A protein that binds the stress responsive A/B barrel domain, here from a bacterium, faces a surface of two characters. Helix residues L19, F26 and L30 and strand residues V38, I39 and I40 offer greasy side chains. Around them lie the positive charges of K23, K33 and K42, the polar groups of Q27, N31, S37 and S60, and the negative charges of E36 and E62. A binder has to cover the greasy part without stranding its own polar groups, and answer the charges around it. The binder here is a nanobody, a single antibody domain that makes contact through three loops, CDR1 to CDR3, and parts of its framework. Residues are numbered sequentially along each chain as shown. Structures and outcomes alike are computed, not measured: each reported effect rests on how a structure prediction model scores the interface.

Target sequence: MKHYIIAKFKDRDDTEKLLPEIKALFQKTLNIKGIESVIIHKSNSTRDNRYSIMIEMNLSPEGLENFDASEVHKEWKATYGDRLESKAIFDCD

Starting nanobody sequence: QVQLQESGGGVVGPGGSLRLACAFSGRTGGLDEAAWFRQTPGEERDFVAAIKLSTGSTSYGDFVEGRFTITRDNAKNTVNLQMNFLKPEDTADYYCAAMEEDDGVLRYDYWGQGTQVTVSS

The predicted pose of the binder on its target:
Amino acid sequence: MKHYIIAKFKDRDDTEKLLPEIKALFQKTLNIKGIESVIIHKSNSTRDNRYSIMIEMNLSPEGLENFDASEVHKEWKATYGDRLESKAIFDCD
Amino acid sequence: QVQLQESGGGVVGPGGSLRLACAFSGRTGGLDEAAWFRQTPGEERDFVAAIKLSTGSTSYGDFVEGRFTITRDNAKNTVNLQMNFLKPEDTADYYCAAMEEDDGVLRYDYWGQGTQVTVSS
């Protein structure tokens, strides 16, 4: 299944600045049972009503449970949560 | 373009030790990270250990509990897993994997054939 984390930063400049460290953080999810791959899509738009990044995780149902409980998920929320204007979650096959 | 070959698997008693080796061949200069995974029938592959090939920085699965050590030898294009204090629950097929430097996709791109580790009581 695919798990999408779609995030909009309060400061648009954070997209470029934070992307390398967000990639390094999510690379650690490959160490979680049930995670197959991660792709971080950067928005190519300057329009105000667009999200900044979309994190695409290919994972099993067990992988999603393990990610939700992981230190990576905790760090994502703790380090970046206050920088987000909005966040959406989308799950599909 | 990259081939991985595991060796060192076998049968040991509880509390025993094994040393697994992974040899890389082909165009290895673009590899970023190497890892060991293990798998038992009917389960998903489980993470054992990883090492960043450029820095030597390591990480381990929670079940390792300090018993395993991953090391690299960049001159020989090898990565090793020293396994100590083996338990019956460590019985699995062990796979070496490698990831190329990221340009957009975070995934282990290359996999070996696996080497069986059996810990019998």

In the starting model, CDR3 does most of the greasy work. The binder's L106 lies against the target's F26, Q27 and V38 and pairs backbone to backbone with V38, while V105 covers I39, and M99 and Y108 cover L30. In CDR1, E33 hydrogen-bonds to Q27. In CDR2, S59 hydrogen-bonds to N31. On the framework, E43 forms a salt bridge with K33, D46 rests on the same lysine, F47 lies on N31, and E44 hydrogen-bonds to S60 although the negative charge of E62 is close by.

The first mutant carries D103E, in CDR3. D103 has no steady contact with the target. After D103E, the predicted affinity for the target is higher, and the substitution joins the running best. E103 makes only light contact with the target's K23, but its neighbors gain more: D102 now hydrogen-bonds to K23 through its backbone, G104 pairs backbone to backbone with I40, and L106 also reaches K23. Glutamate keeps the negative charge on a longer side chain, which may suit a site beside a lysine.

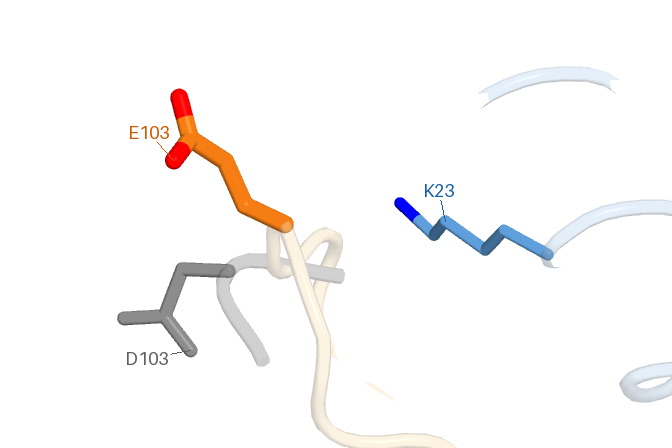
D103E in CDR3 beside K23 of the target, with the old side chain in gray, the new one in orange and the target residue in blue. Dashes in these pictures mark polar contacts in a single prediction; the text follows the consensus of the predictions, so the two can differ.

The next mutant combines D32E in CDR1 with M99Q, D102N and G104L in CDR3. Before the change, D32 hydrogen-bonds to Q27, M99 covers Q27 and L30, D102 holds K23 through its backbone, and G104 offers only its backbone, to I40. The binder with these four substitutions is predicted to outbind the running best, and all four are kept. E32 now forms a salt bridge with K23, Q99 hydrogen-bonds to Q27, and N102 keeps the backbone bond to K23. L104 keeps its pairing with I40 and adds a side chain that lies on L19, I40 and K42. E33 loses its hydrogen bond to Q27, and L106 no longer rests on that residue. The added greasy surface and the new salt bridge are plausible contributors, but the gain belongs to the group and cannot be divided among its members.

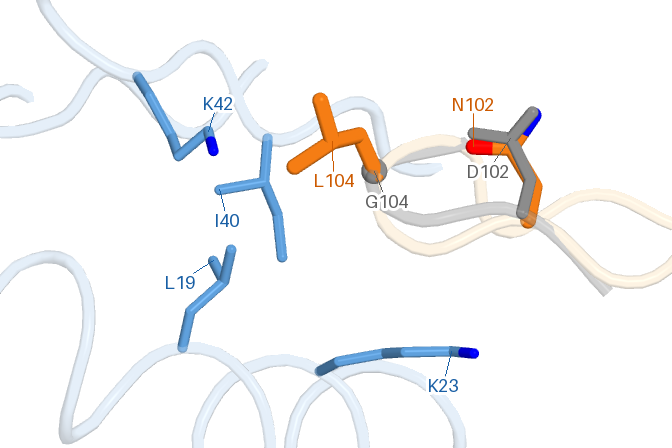
G104L and D102N in CDR3, with L19, K23, I40 and K42 of the target.

T55S is a single substitution in CDR2, where T55 has no steady contact with the target. Relative to the running best, what the T55S variant is predicted to do to binding is essentially nothing, and it is not carried forward. S55 has no steady contact either. The side chain loses one methyl group at a place the target does not reach, which fits the flat result.

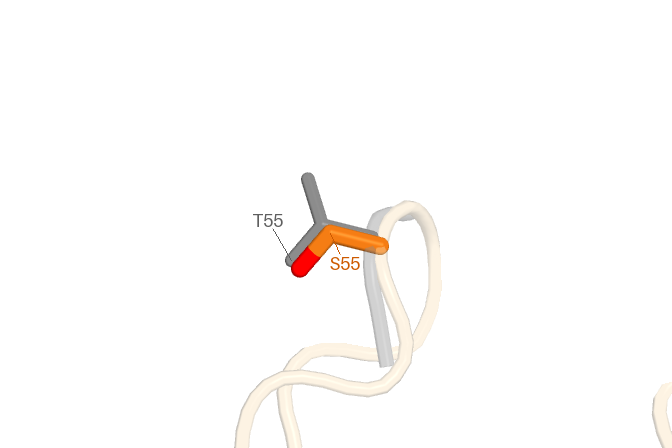
T55S in CDR2, where no target residue is close enough to be drawn.

L104P alters the CDR3 leucine that lies on L19, I40 and K42 and pairs through its backbone with I40. Now, when it comes to L104P, predicted binding to the target gets much worse, and L104 stays. The model no longer settles on a trustworthy placement for the binder, so no new contacts can be read. Proline restricts the chain and lacks the backbone N–H of other residues, so it is probably a poor fit for a backbone that has to pair with a strand.

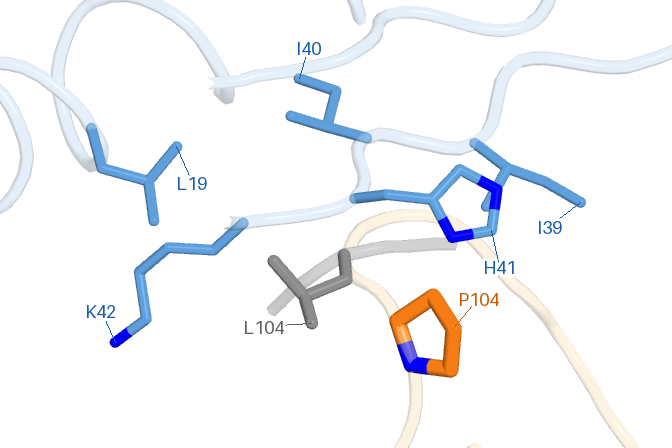
L104P in CDR3, with L19, I39, I40, H41 and K42 of the target.

In the Q99N mutant, the residue replaced is the CDR3 glutamine that hydrogen-bonds to the target's Q27. The substitution is predicted to be strongly unfavorable for binding, and the running best keeps Q99. Again the model gives no reliable placement. Asparagine carries the same amide group on a shorter side chain, so insufficient reach is a reasonable guess at the cause.

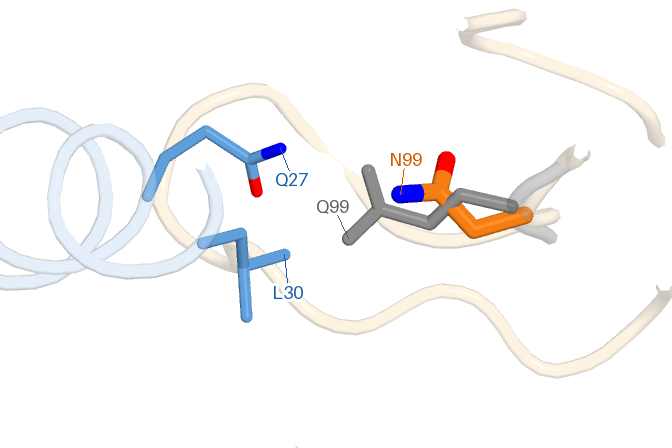
Q99N in CDR3, the variant laid onto the earlier design's pose, with Q27 and L30 of the target.

N102S changes a CDR3 residue whose contact with the target is a hydrogen bond from its backbone to K23. The binder with N102S is predicted to underperform the running best by a wide margin, so N102 remains. The placement of the binder becomes uncertain here too. Serine has a backbone of its own that could in principle make the same bond, so the contacts do not explain the size of this loss.

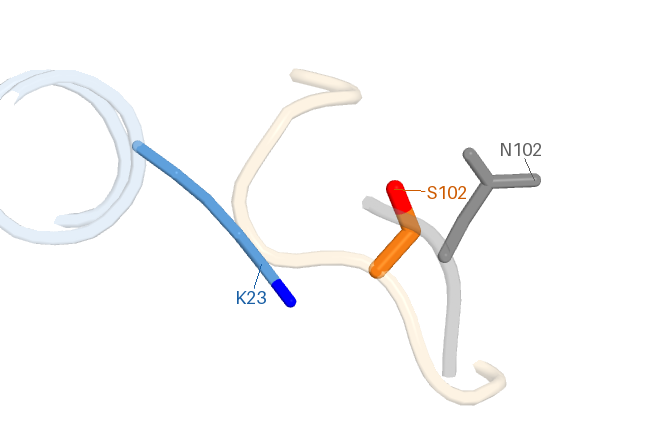
N102S in CDR3, the variant laid onto the earlier design's pose, with K23 of the target.

E32Q replaces the CDR1 glutamate that forms the salt bridge with K23. After E32Q, the predicted affinity for the target is far lower, and E32 is retained. Q32 has no steady contact, and the whole binder shifts on the target. In the shifted pose E44 comes away from K33, and L104 comes away from L19 and K42. Glutamine is close to glutamate in size but has no charge, so the likely cause is the lost attraction to the lysine.

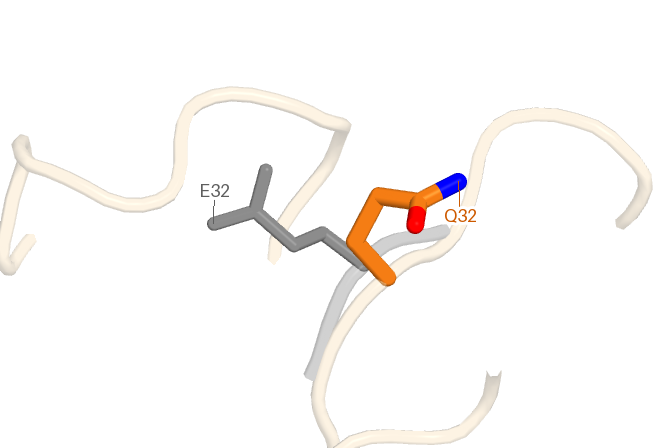
E32Q in CDR1, the old binder laid onto the new pose, with no target residue close enough to be drawn.

E33M alters the neighboring CDR1 residue, which in the running best has only a slight contact with Q27. Relative to the running best, the E33M variant is predicted to improve binding, and M33 is carried forward. M33 touches Q27 as lightly as E33 did. The listed change lies elsewhere, in a hydrogen bond between the binder's S59 and the target's N31. The contacts of residue 33 itself do not account for the gain, though removing a charge that has no partner on the target may help.

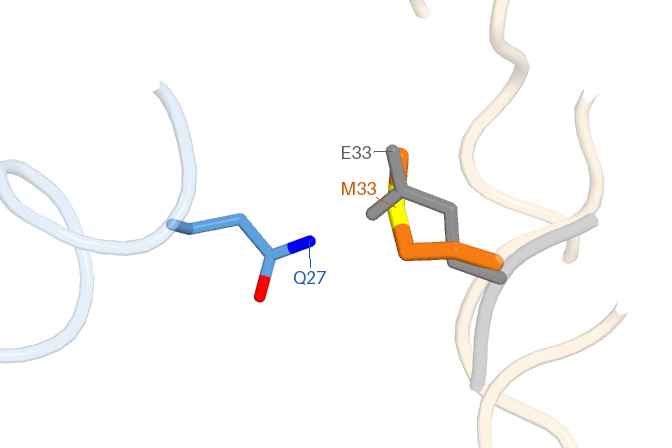
E33M in CDR1, near Q27 of the target.

The next mutant joins G30S and E32Y in CDR1 with Q99R and L104G in CDR3. G30 has no steady contact, E32 holds K23, Q99 hydrogen-bonds to Q27, and L104 covers L19, I40 and K42 while pairing with I40. The four together are predicted to be unfavorable for binding, and none is kept. Y32 hydrogen-bonds to Q27 instead of holding K23. R99 keeps a hydrogen bond to Q27 and also lies on L30. G104 has only light contact with V38, I39 and I40, and the backbone bond to K23 passes from N102 to E103. The lost salt bridge and the lost leucine side chain are both plausible causes, and the group does not separate them.

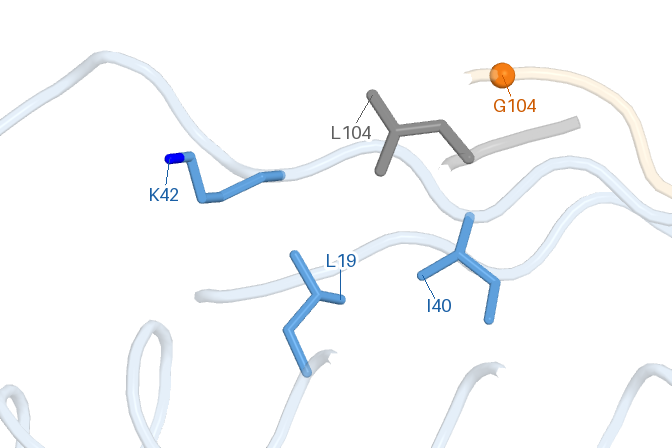
L104G in CDR3, with L19, I40 and K42 of the target.

Another mutant combines K52Y and T58A in CDR2 with Q99V and L106F in CDR3. K52 and T58 have no steady contact, Q99 hydrogen-bonds to Q27, and L106 lies on K23, F26 and V38 while pairing with V38. With these substitutions, predicted binding to the target gets far worse, and the running best is unchanged. Several contacts are in fact added: Y52 and E32 hydrogen-bond to Q27, Y108 hydrogen-bonds to N31, and F106 spreads over K23, F26, Q27, L30, V38 and I40. Against that, V99 only grazes Q27 and L30, S59 lets go of N31, and E44 leaves K33. A larger contact area evidently does not guarantee a better prediction, and the group does not show which substitution does the harm.

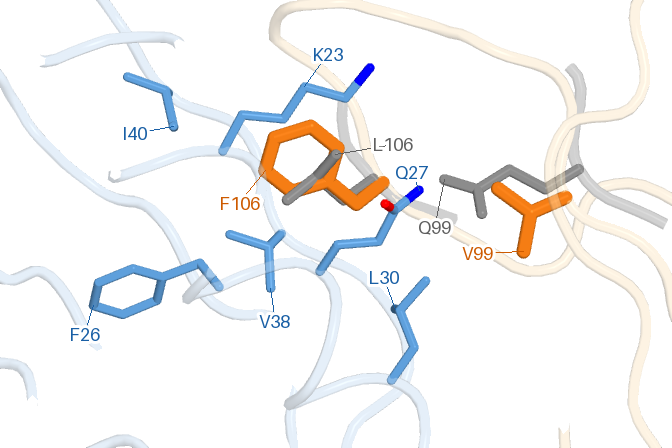
L106F and Q99V in CDR3, with K23, F26, Q27, L30, V38 and I40 of the target.

L104I, V105K, L106F and Y108L fall together in CDR3. They replace the leucine on L19, I40 and K42, the valine on I39, the leucine on K23, F26 and V38, and the tyrosine on L30. The binder with all four is predicted to underperform the running best badly, and they are dropped. The model finds no dependable placement. V105K puts a positive charge where a greasy side chain had faced isoleucine, which is one possible cause among four.

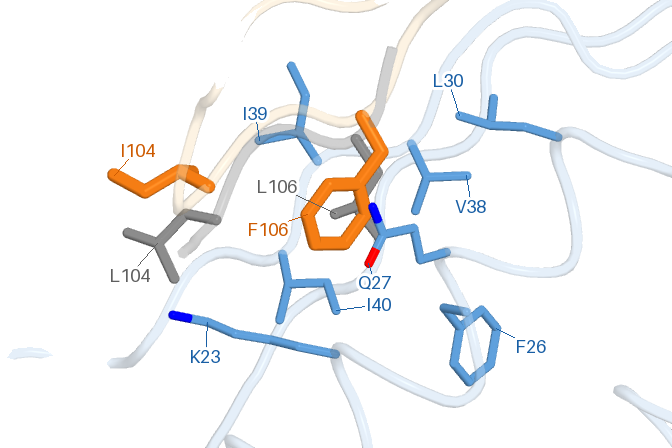
L106F and L104I in CDR3, with K23, F26, Q27, L30, V38, I39 and I40 of the target.

The next mutant carries M33K in CDR1, S59T in CDR2, and E103R and V105F in CDR3. M33 touches Q27 lightly, S59 hydrogen-bonds to N31, E103 lightly meets K23, and V105 covers I39. After these substitutions, the predicted affinity for the target is much lower, and the running best stands. F105 still covers I39, but T59 only brushes N31, the pose shifts, and the contacts of E32 with K23 and of D46 with K33 disappear. E103R sets a positive charge beside the positive K23, and that repulsion may contribute, though the group does not isolate it.

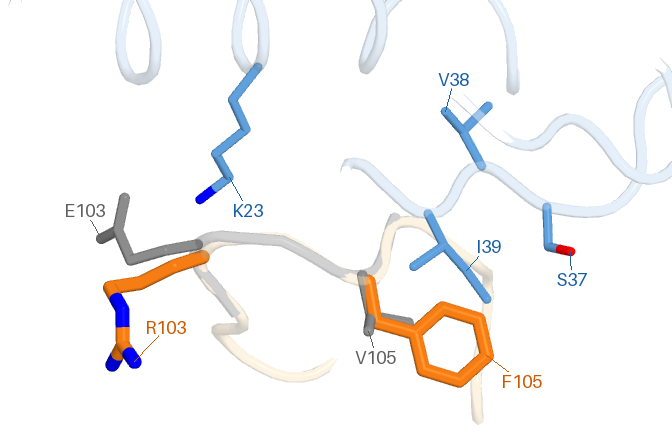
V105F and E103R in CDR3, with K23, S37, V38 and I39 of the target.

Y108D replaces the CDR3 tyrosine that lies against L30. Relative to the running best, the Y108D variant is predicted to reduce binding severely, so Y108 stays. No reliable placement emerges. A small charged side chain is a poor substitute for an aromatic ring next to a leucine, which probably explains the loss.

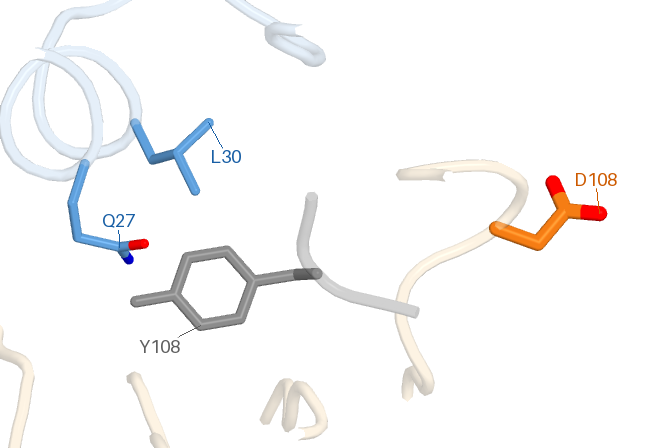
Y108D in CDR3, the variant laid onto the earlier design's pose, with Q27 and L30 of the target.

S59R in CDR2 is next combined with L104V, L106I and Y108L in CDR3. S59 hydrogen-bonds to N31, L104 covers L19, I40 and K42, L106 covers K23, F26 and V38, and Y108 covers L30. Predicted binding to the target gets worse, and the four are set aside. Most contacts survive: R59 still bonds to N31, I106 adds Q27 and L30, L108 stays on L30, and both backbone pairings hold. V104 no longer reaches K42, and D46 leaves K33. Valine is smaller than leucine, so thinner coverage at 104 may matter, but the loss belongs to the group.

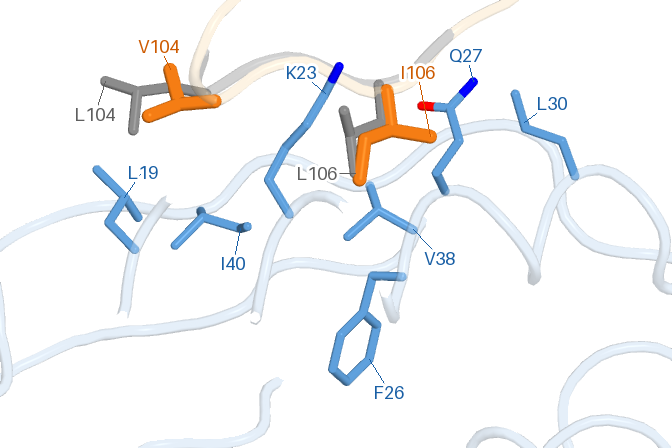
L106I and L104V in CDR3, with L19, K23, F26, Q27, L30, V38 and I40 of the target.

R107S changes the CDR3 arginine that lies against S37. The substitution is predicted to be unfavorable for binding, and R107 is kept. S107 has only slight contact with L30, E36 and S37. The shorter side chain probably covers less of the target.

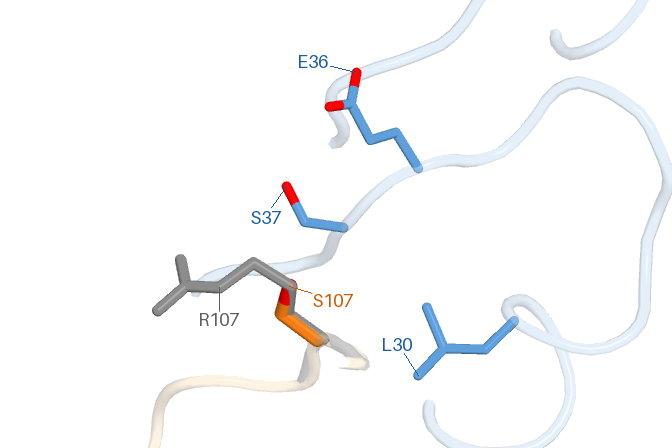
R107S in CDR3, with L30, E36 and S37 of the target.

A further mutant combines S59R in CDR2 with V105L, L106F and Y108F in CDR3. S59 bonds to N31, V105 covers I39, L106 covers K23, F26 and V38, and Y108 covers L30. The binder with these four is predicted to fall far short of the running best, which is unchanged. The pose shifts, and L105 takes over the surface that L106 had covered, while F106 moves onto T29, L30, I35, E36, S37 and V38. F108 remains on L30. R59 lies on Q27 instead of bonding to N31, and the bonds from E32 to K23 and from Q99 to Q27 are lost. Larger side chains at 105 and 106 may displace the loop, although the group leaves this unproven.

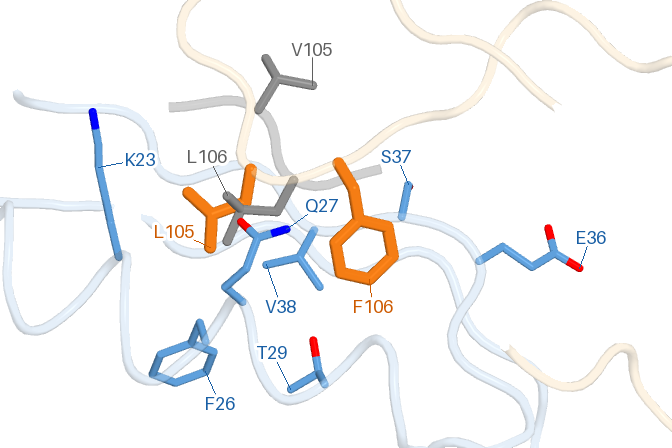
L106F and V105L in CDR3, with K23, F26, Q27, T29, E36, S37 and V38 of the target.

Q99V stands alone in the next mutant, replacing the glutamine that hydrogen-bonds to Q27. After Q99V, the predicted affinity for the target is far lower, and Q99 remains. V99 only skims Q27 and L30. L106 now also rests on Q27, and Y108 bonds to N31 while S59 lets go of it. Valine cannot hydrogen-bond through its side chain, so the target's glutamine probably loses a polar partner. This substitution alone costs enough to account for much of the loss seen when it was combined with K52Y, T58A and L106F.

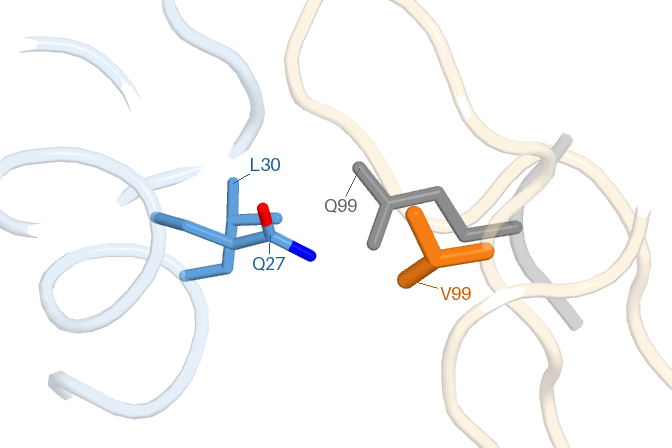
Q99V in CDR3, with Q27 and L30 of the target.

The best design overall is therefore the one that carries D32E, E33M, M99Q, D102N, D103E and G104L, and it is predicted to bind far better than the starting nanobody.

Final nanobody sequence: QVQLQESGGGVVGPGGSLRLACAFSGRTGGLEMAAWFRQTPGEERDFVAAIKLSTGSTSYGDFVEGRFTITRDNAKNTVNLQMNFLKPEDTADYYCAAQEENELVLRYDYWGQGTQVTVSS

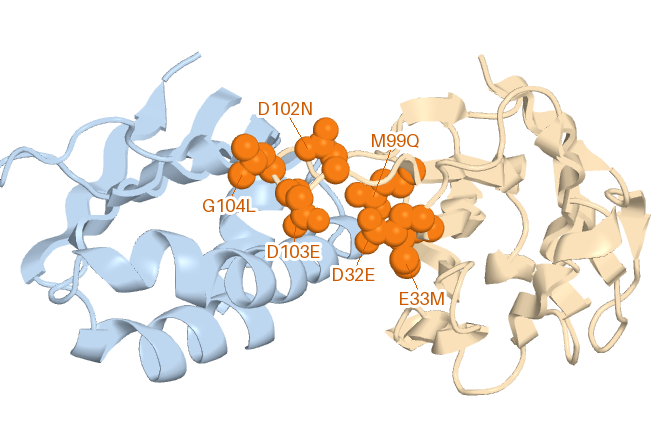
The whole final complex, with the target in pale blue, the binder in pale orange and the side chains that differ from the start as orange spheres.

What this target wants, as far as the predictions show, is a CDR3 that covers its greasy strand and helix while polar and charged residues meet the rim. At 104 they favor leucine, which reaches L19, I40 and K42 while its backbone pairs with I40. Proline there is predicted to be very costly, and glycine and valine appear only in groups that lose. At 105 and 106 the predictions favor keeping valine on I39 and leucine on K23, F26 and V38. Every mutant that changes either one is predicted to be worse, but always in company, so the warning against lysine or bulkier side chains there is tentative. At 108 an aromatic ring suits L30 and aspartate does not; leucine and phenylalanine keep that contact but are tested only within losing groups. At 107 arginine is preferred to serine.

The polar positions are just as demanding. Residue 32 should carry a negative charge for K23, since the neutral glutamine is predicted to fare far worse. Residue 99 should be glutamine, long enough and polar enough for Q27, because both asparagine and valine are predicted to cost a great deal. Asparagine at 102 should stay, though the contacts do not say why serine fails. At 103 glutamate is favored over aspartate, and a positive charge next to K23 is best avoided. At 33 the predictions prefer methionine to glutamate, for reasons the contacts leave open. S59 is worth keeping for its bond to N31, although its replacements were never tried alone. Position 55 lies off the interface, and trimming it to serine is predicted to change nothing.